Engineer: What chemical problem does this site pose? The target is an ancillary SecYEG translocon subunit/cell division coordinator CpoB TPR domain-containing protein from Rhodobacterales, possibly just one domain, and the binder is a nanobody.

Target sequence: MSDTDSFIEEVTEEVRRDRLFRLMRRYGWIAILAILLLVGGAAWNEWRKAQARATAQDFGDSILSALSAEDRAARATALANVDAPNPEAAAVVDLLAAAEGADQDPEAAAARLLDIADRDATLSVYRQIATLKAVTLPGSGLSVEDRRTRLEGMVSEGGVVRLLAEEQLALLALETGDRAGALEALTRIAVDAEATAGLRRRVTQVIVALGEEPPDTPMADPDTATVLQ

Starting nanobody: QVQLVESGGGSVQAGGSLRLSCAASGYTDSILIIAWFRQAPGKGDERVAVIYKKTGSTNYADSVKGRFTISQDNAKNTVYLQMNSLKPEDTALYYCASVGRGVYDPNGYNWGQGTQVTVSS

Backbone model:
């Protein structure tokens, strides 16, 4: 039993080795072809990376050229002519253009920002930033109700700007004379675990300005005459 | 940006009166409220009064209710604090602060440098 298994194993090994050499000779060109495909694939990948870097550099240069214009109106016009290579880059250019035009034509800037906010192809963070900038822009022509609706939509979506949208809803309540609603919203923000120190300080200062005791933060002891820092 | 400049401070005897002014400039259409604060020597800040720009509603600290009156003149973009029946404990640096809508600078949270009020007995 042991000797027979050893003999069969030895013969099987030699036959397998001869068959392997014959297969390598028959299919050796497949190995060469596989190497060429790997090299070709690597070269294609490096060429694609080089193209992406050149495109990004040209885009960056176009923005810098547009921003070198003498006044804000000229910069806004120049930014409108920049070719964006993708939807995210287009959103950045349009945000910059809206910022440059906001002082001279806040209604047009708001319309541009809302156009960004409504793009399905744009990342949600850019849409949220555009929405926040539009609804907070003085002279935008947006009604209180339109601003409330968009801010409430941002709160329902959540994400990185949720608490900033809640702050703006609280300030909208102040604008409409709803002191109790504003204080309730500001107090919720002040105790929210996701609130940054800067946001918490701002909302605390507003609560104090409205004449109430803040939930978490004592009045700062300033060497200064300021409470809202 | 909104800028606030206080004026009308000075020295007065107890029982006297002063009128402080808070002149706002810049993007004043964005202002929602203006509040008066005071900082007495060795004490923290106290909110004295607030006015809601749109509605004209007011609110006062209990320490000044009935003695102080906040008012506004929207044509001049100015808020006033009329201080009557002044007491030595009203001695402080008085400053105004504004809250505006939006994260769009310059309409955020702003304050002035203040004006000194001294009440002698």
């Amino acid at each position: 039993m042991s000797d027979t298994d050893s003999f069969i194993e030895e013969v099987t090994e030699e036959v397998r080795r001869d068959r392997l050499f014959r297969l390598m000779r028959r299919y050796g060109w497949i190995a060469i072809l596989a190497i060429l495909l790997l090299v070709g694939g690597a070269a294609w990948n490096e060429w694609r990376k080089a193209q992406a870097r050149a495109t990004a550099q040209d885009f960056g240069d176009s923005i810098l050229s547009a921003l070198s214009a003498e006044d804000r109106a000229a910069r806004a016009t120049a930014l409108a002519n920049v070719d964006a290579p993708n939807p995210e880059a287009a959103a950045v250019v349009d945000l910059l253009a809206a910022a440059e035009g906001a002082d001279q034509d806040p209604e047009a800037a708001a319309a541009r920002l809302l156009d960004i906010a409504d793009r399905d192809a744009t990342l949600s963070v850019y849409r949220q930033i555009a929405t926040l900038k539009a609804v907070t822009l003085p002279g935008s022509g947006l009604s209180v109700e339109d601003r409330r609706t968009r801010l409430e939509g941002m709160v329902s979506e959540g994400g990185v700007v949720r608490l900033l949208a809640e702050e703006q809803l609280a300030l909208l309540a102040l604008e409409t004379g709803d002191r109790a609603g504003a204080l309730e919203a500001l107090t919720r923000i002040a105790v929210d675990a996701e609130a940054t120190a800067g946001l918490r300080r701002r909302v605390t200062q507003v609560i104090v300005a409205l004449g109430e005791e803040p939930p978490d933060t004592p009045m700062a002891d300033p060497d200064t005459a300021t409470v809202l820092q | 940006q909104v800028q606030l400049v206080e004026s009308g401070g000075g020295s007065v005897q107890a029982g006297g009166s002063l009128r402080l002014s808070c002149a706002a400039s810049g993007y004043t259409d964005s202002i929602l409220i203006i509040a008066w604060f005071r900082q007495a020597p060795g004490k923290g800040d106290e909110r004295v009064a607030v006015i809601y720009k749109k509605t004209g509603s007011t609110n006062y600290a209990d320490s000044v209710k009935g003695r102080f009156t906040i008012s506004q003149d929207n044509a001049k973009n100015t808020v006033y604090l009329q201080m009557n029946s002044l007491k030595p404990e009203d001695t402080a640096l008085y400053y105004c602060a504004s809250v505006g809508r939006g994260v769009y600078d310059p309409n955020g949270y702003n304050w002035g440098q203040g004006t000194q009020v001294t009440v002698s007995s």

Analyst: The mostly helical surface mixes oily side chains with charges of both signs, so a binder must cover the former without stranding the latter. Initially, binder I33, A35, F37, R47 and V99 lie against a hydrophobic patch of target V206, V208, A209 and L210, while the CDR loops also reach polar neighbours. Numbering is sequential along each chain, without antibody conventions. Every structure and binding effect here is a computational prediction, not a measurement.

Engineer: The first trial makes R101L and Y109D in CDR3. What happens?

Analyst: The pair is predicted to be severely damaging. Binder R101 forms a salt bridge with target E175, though near the like charge of R147. Binder Y109 hydrogen-bonds to target E167 and rests on R202 and V206. The variant has no reliable pose, and either substitution could be responsible.

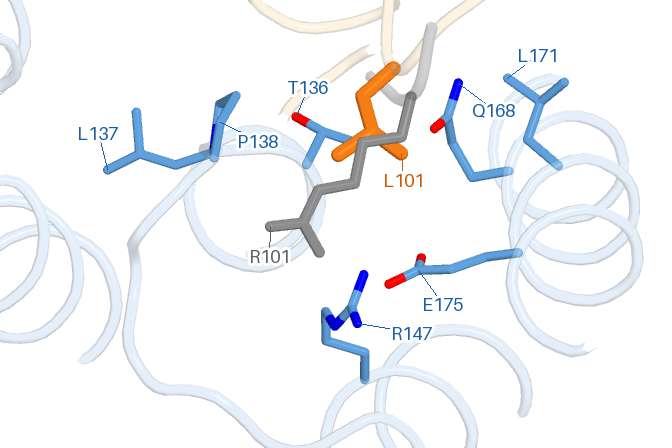
R101L near target R147, L171 and E175, with the old side chain gray, the new orange and target residues blue. Here and below, any dashes link polar atoms that lie close in one sampled model; only those that persist from model to model count as bonds in the text.

Engineer: What about R101E alone?

Analyst: This is also predicted to be highly damaging, with no dependable placement. Glutamate might suit target R147, but it probably turns the attraction to E175 into repulsion.

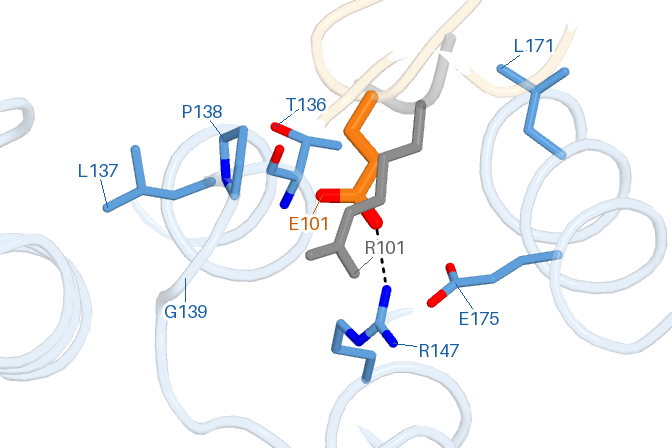
R101E beside target T136, R147 and E175.

Engineer: And G100Q, next door in CDR3?

Analyst: The prediction is that it is damaging. Binder G100 only grazes target L171. With glutamine, the nanobody sits differently and makes a backbone hydrogen bond with target R112. Perhaps the original arrangement has no room for a side chain here.

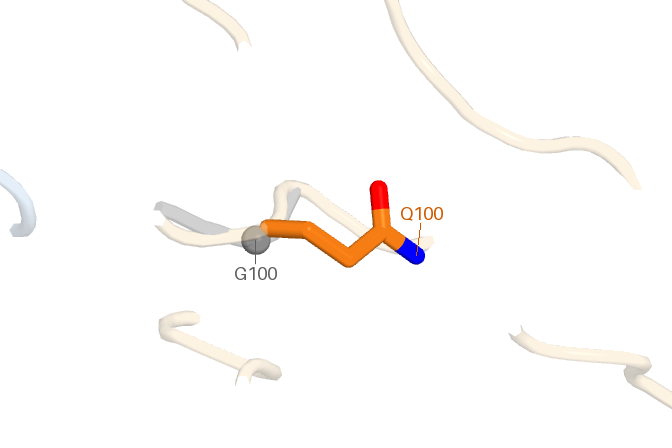
G100Q, with the old binder laid onto the new pose and no target residue close enough to draw.

Engineer: Next come Y52F, K54R and T55I in CDR2, with R101P.

Analyst: Together they are predicted to be very damaging. In the parent sequence, the best design so far, Y52 lies against target L174, R179 and L210, while K54 and T55 skim E175 and G177. Proline cannot make R101's salt bridge and constrains the backbone, but with no credible complex, the blame can't be divided.

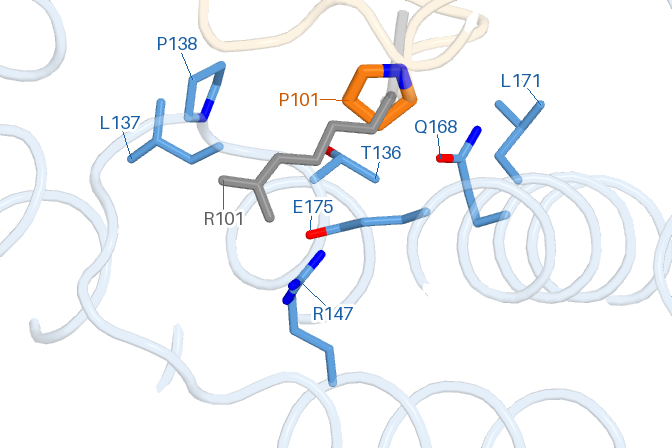
R101P laid onto the earlier pose, near target R147, L171 and E175.

Engineer: How does G102A in CDR3 fare?

Analyst: It is predicted to be advantageous and joins the parent sequence. The glycine brushes target T136, and the alanine brushes Q168. Binder Y109 meanwhile gives up target E167, R202 and V206 for Q205. These contacts don't explain the gain, though alanine may steady the loop.

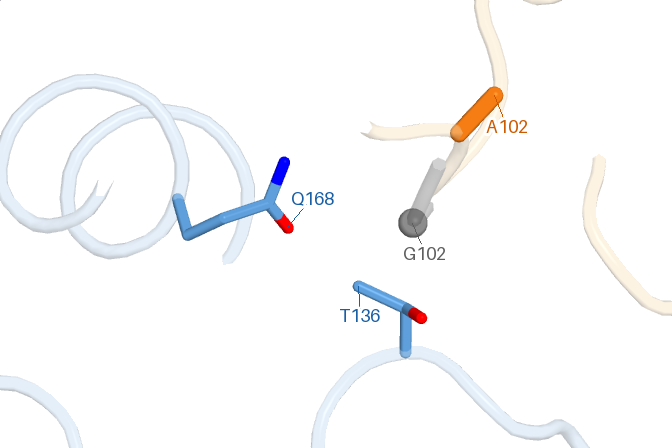
G102A with target T136 and Q168.

Engineer: Now N59V in CDR2, plus G100R, V103I and Y104S in CDR3?

Analyst: That combination is predicted to be heavily damaging, and the pose becomes uncertain. The original residues make only light contact: N59 with target R179 and L210, G100 with L171, V103 with Q168, and Y104 with L132. Crowding at binder position 100 would fit the glutamine result, but this trial doesn't isolate it.

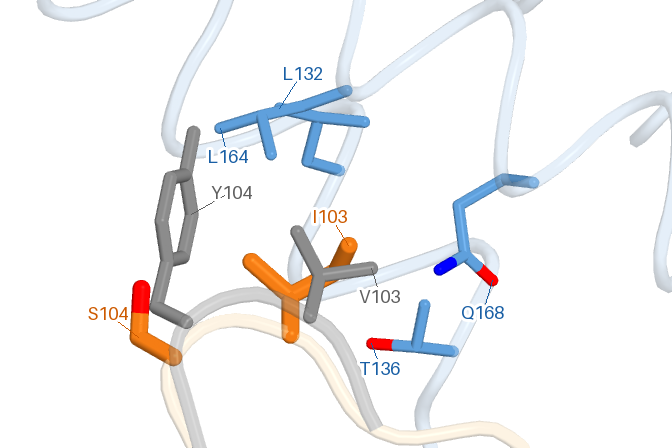
V103I and Y104S near target L132, T136 and Q168.

Engineer: What follows from S30F in CDR1 with R101Y?

Analyst: Predicted to be advantageous, both changes enter the parent sequence. Where binder S30 hardly reaches target P138, phenylalanine covers L137 and P138. Y101 keeps arginine's contact with target T136, adds L171, and hydrogen-bonds to both R147 and E175. A neutral hydroxyl can donate and accept, which plausibly suits those opposite charges. Elsewhere, binder Y27 gains a hydrogen bond to target R72 and V103 settles against L132 and K133, while binder Y52 loses a hydrogen bond to target R179. Neither change can take sole credit.

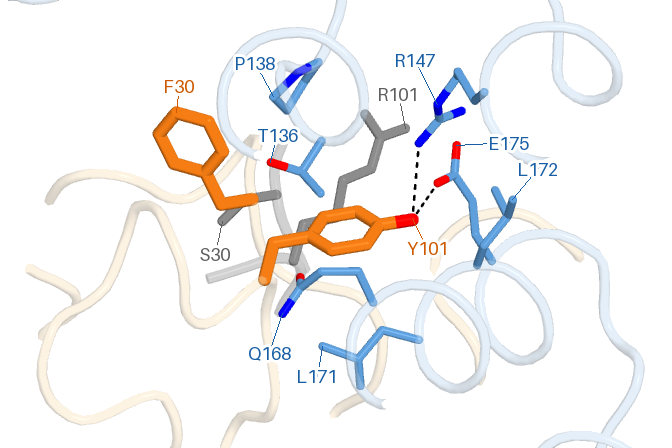
S30F and R101Y with target P138, R147, L171 and E175.

Engineer: What does Y104I do in CDR3?

Analyst: It is predicted to be damaging. Binder Y104 by now lies across target K133, T136 and L137 and hydrogen-bonds to the K133 backbone. Isoleucine holds no lasting contact, and binder Y27 loses its bond to target R72. Hydrophobicity alone seems insufficient without the ring's reach and a donor group.

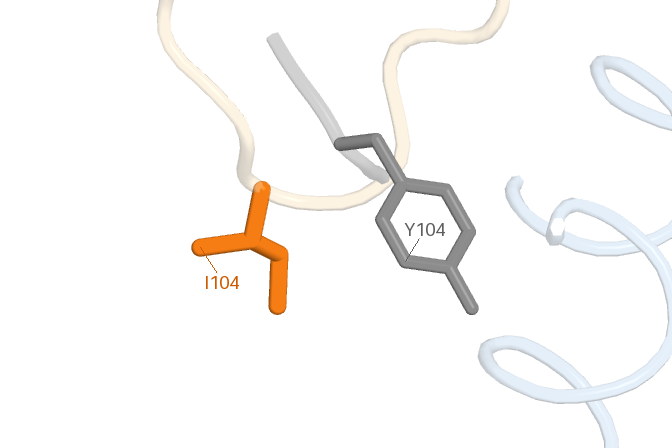
Y104I, with the old binder laid onto the new pose and no target residue within drawing range.

Engineer: And V50S in CDR2 with Y104D?

Analyst: These are predicted to be strongly damaging, leaving no trustworthy pose. Binder V50 is only at the edge of target A209. Aspartate lacks the ring and hydroxyl that Y104 uses around target K133, making it a likely culprit, although serine may contribute.

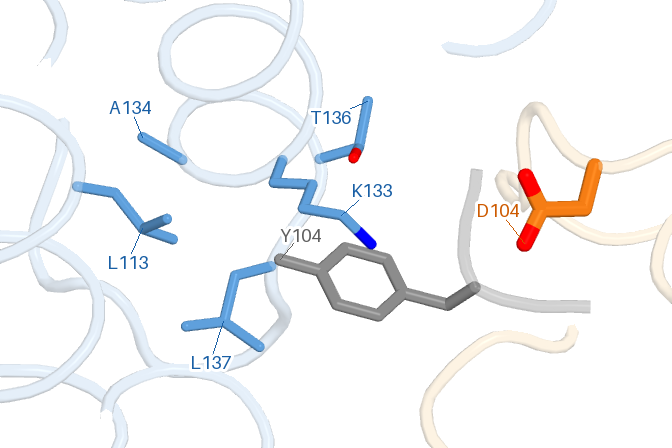
Y104D laid onto the earlier pose, near target K133, T136 and L137.

Engineer: Suppose we pair L32E in CDR1 with G108A in CDR3.

Analyst: The pairing is predicted to be severely damaging, and the nanobody can't be placed with confidence. Binder L32 nestles against target L171 and E175, so glutamate would bring charge to an oily contact beside another acid. Binder G108 has no stable target contact, but could matter for loop shape.

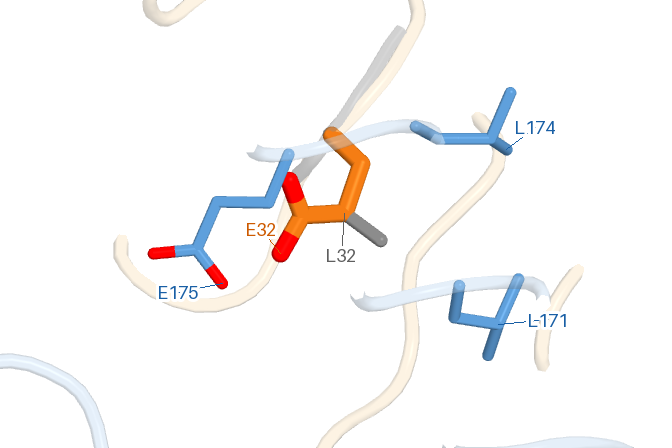
L32E laid onto the earlier pose, beside target L171, L174 and E175.

Engineer: What about Y101L with Y109V?

Analyst: Both together are predicted to be very damaging, with the binding arrangement unresolved. Leucine can't reproduce Y101's hydrogen bonds to target R147 and E175. Valine shortens binder position 109, where tyrosine now leans on target Q205 and L228. Either loss could matter.

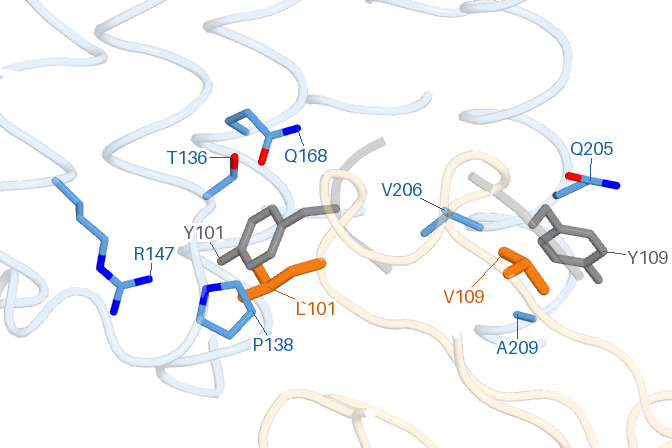
Y101L and Y109V near target R147, Q205 and V206.

Engineer: Take I34T in CDR1, K54R, Y101P and A102G.

Analyst: The set is predicted to be highly damaging and yields no convincing complex. Binder I34 has no persistent target contact, K54 rests on target E175, and binder A102 skims target E167, Q168, L171 and R202. Removing the Y101 hydroxyl and undoing the helpful alanine are both plausible causes.

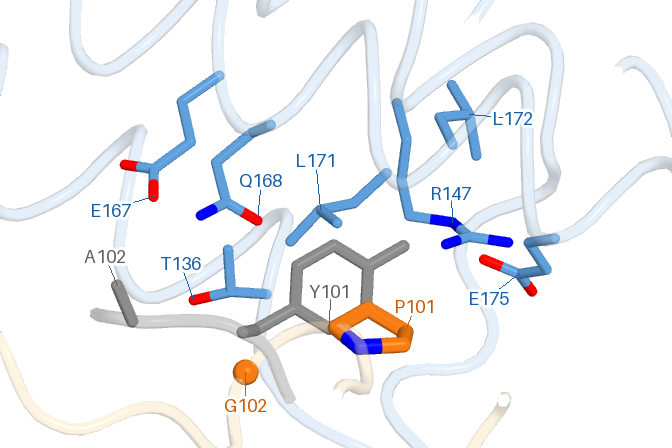
Y101P and A102G near target R147, Q168, L171 and E175.

Engineer: How about T55A by itself?

Analyst: It is predicted to be tolerated, with essentially no difference, so the parent sequence stays as it is. Threonine and alanine both graze target E175, T176 and G177, and binder Y52 picks up contact with G177. The threonine hydroxyl appears dispensable.

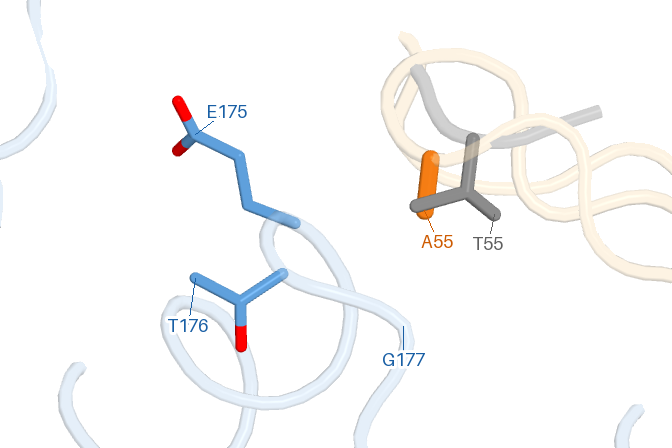
T55A alongside target E175, T176 and G177.

Engineer: And Y101I on its own?

Analyst: That change is predicted to be severely damaging, and no pose is well supported. Isoleucine is oily enough for target L171 but offers R147 and E175 no hydrogen bonds. Arginine and tyrosine, the residues that support a pose here, both reach E175 with a donor, suggesting that this ability matters.

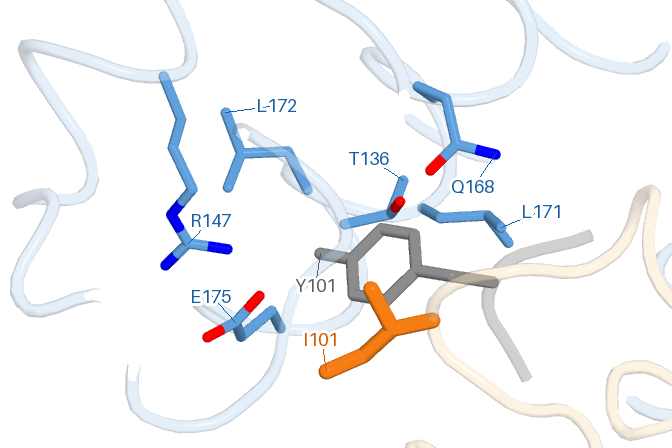
Y101I among target T136, R147, L171 and E175.

Engineer: What comes of Y52P, T55A, Y104W and Y109Q?

Analyst: The group is predicted to be advantageous and is carried forward whole. Binder W104 retains tyrosine's packing and its bond to the target K133 backbone, extends to target A99, A102 and L113, and adds a hydrogen bond to T136. The larger ring seems to fill this hollow more fully. Binder Q109 keeps contact with target Q205 and now also meets R202, hydrogen-bonding to its backbone.

Binder P52 gives up tyrosine's contacts with target L174, R179 and L210, while A55 closes on T176. Binder K54 gains a salt bridge to target E175, and V103 a backbone hydrogen bond with K133. Tryptophan is an appealing explanation, but only T55A has a separate trial, where it is neutral.

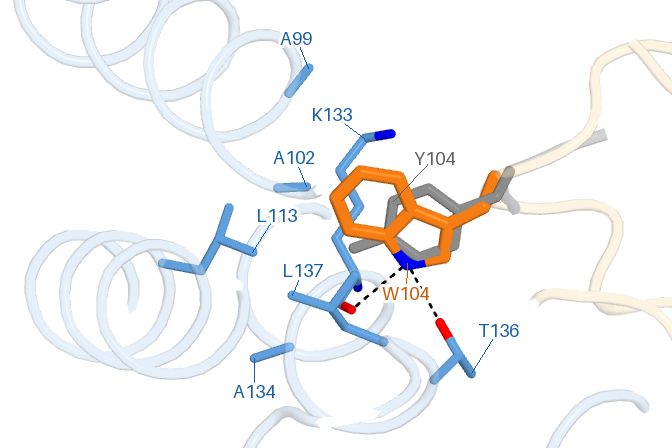
Y104W with target A99, A102, L113, K133, T136 and L137.

Engineer: Then D29Y in CDR1, with K54L, G100Y and Q109W?

Analyst: This variant is predicted to be very damaging, with no reliable fit to the target. Binder D29 sits against target P138. Leucine removes K54's salt bridge to target E175, tyrosine adds bulk where G100 grazes L171, and tryptophan replaces the amide of Q109 at R202. Their effects can't be separated.

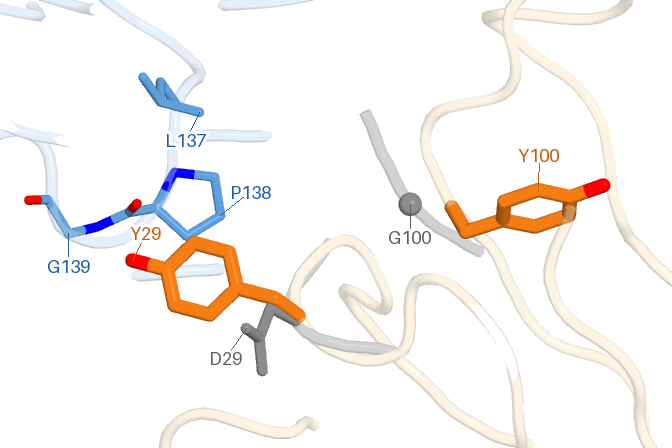
D29Y and G100Y laid onto the earlier pose, with target L137, P138 and G139.

Engineer: Which design is best overall?

Analyst: The one carrying S30F, Y52P, T55A, R101Y, G102A, Y104W and Y109Q. It is predicted to be far better than the start, with a confidently modelled interface.

Final nanobody: QVQLVESGGGSVQAGGSLRLSCAASGYTDFILIIAWFRQAPGKGDERVAVIPKKAGSTNYADSVKGRFTISQDNAKNTVYLQMNSLKPEDTALYYCASVGYAVWDPNGQNWGQGTQVTVSS

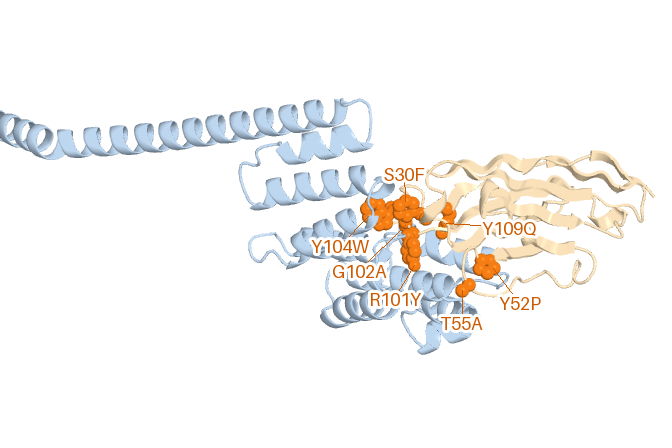
The final complex, target pale blue and binder pale orange, with side chains that differ from the start as orange spheres.

Engineer: So what does this target want from a binder?

Analyst: The predictions favor aromatics that also hydrogen-bond: binder Y101 between target R147 and E175, and W104, or tyrosine, by K133 and T136. They favor alanine over glycine at binder position 102. The best model covers oily surfaces with binder F30 on target L137 and P138, L32 on L171, and I33, A35, F37 and V99 on the patch from V206 to L210. Its polar links include binder Y27 to target R72, K54 to E175 and Q109 to R202, though none is tested alone.

The predictions argue against an acid or a purely aliphatic residue at binder position 101, a smaller nonaromatic residue at 104, and bulk at 100. With less certainty, they also discourage an acid at 32, beside target E175.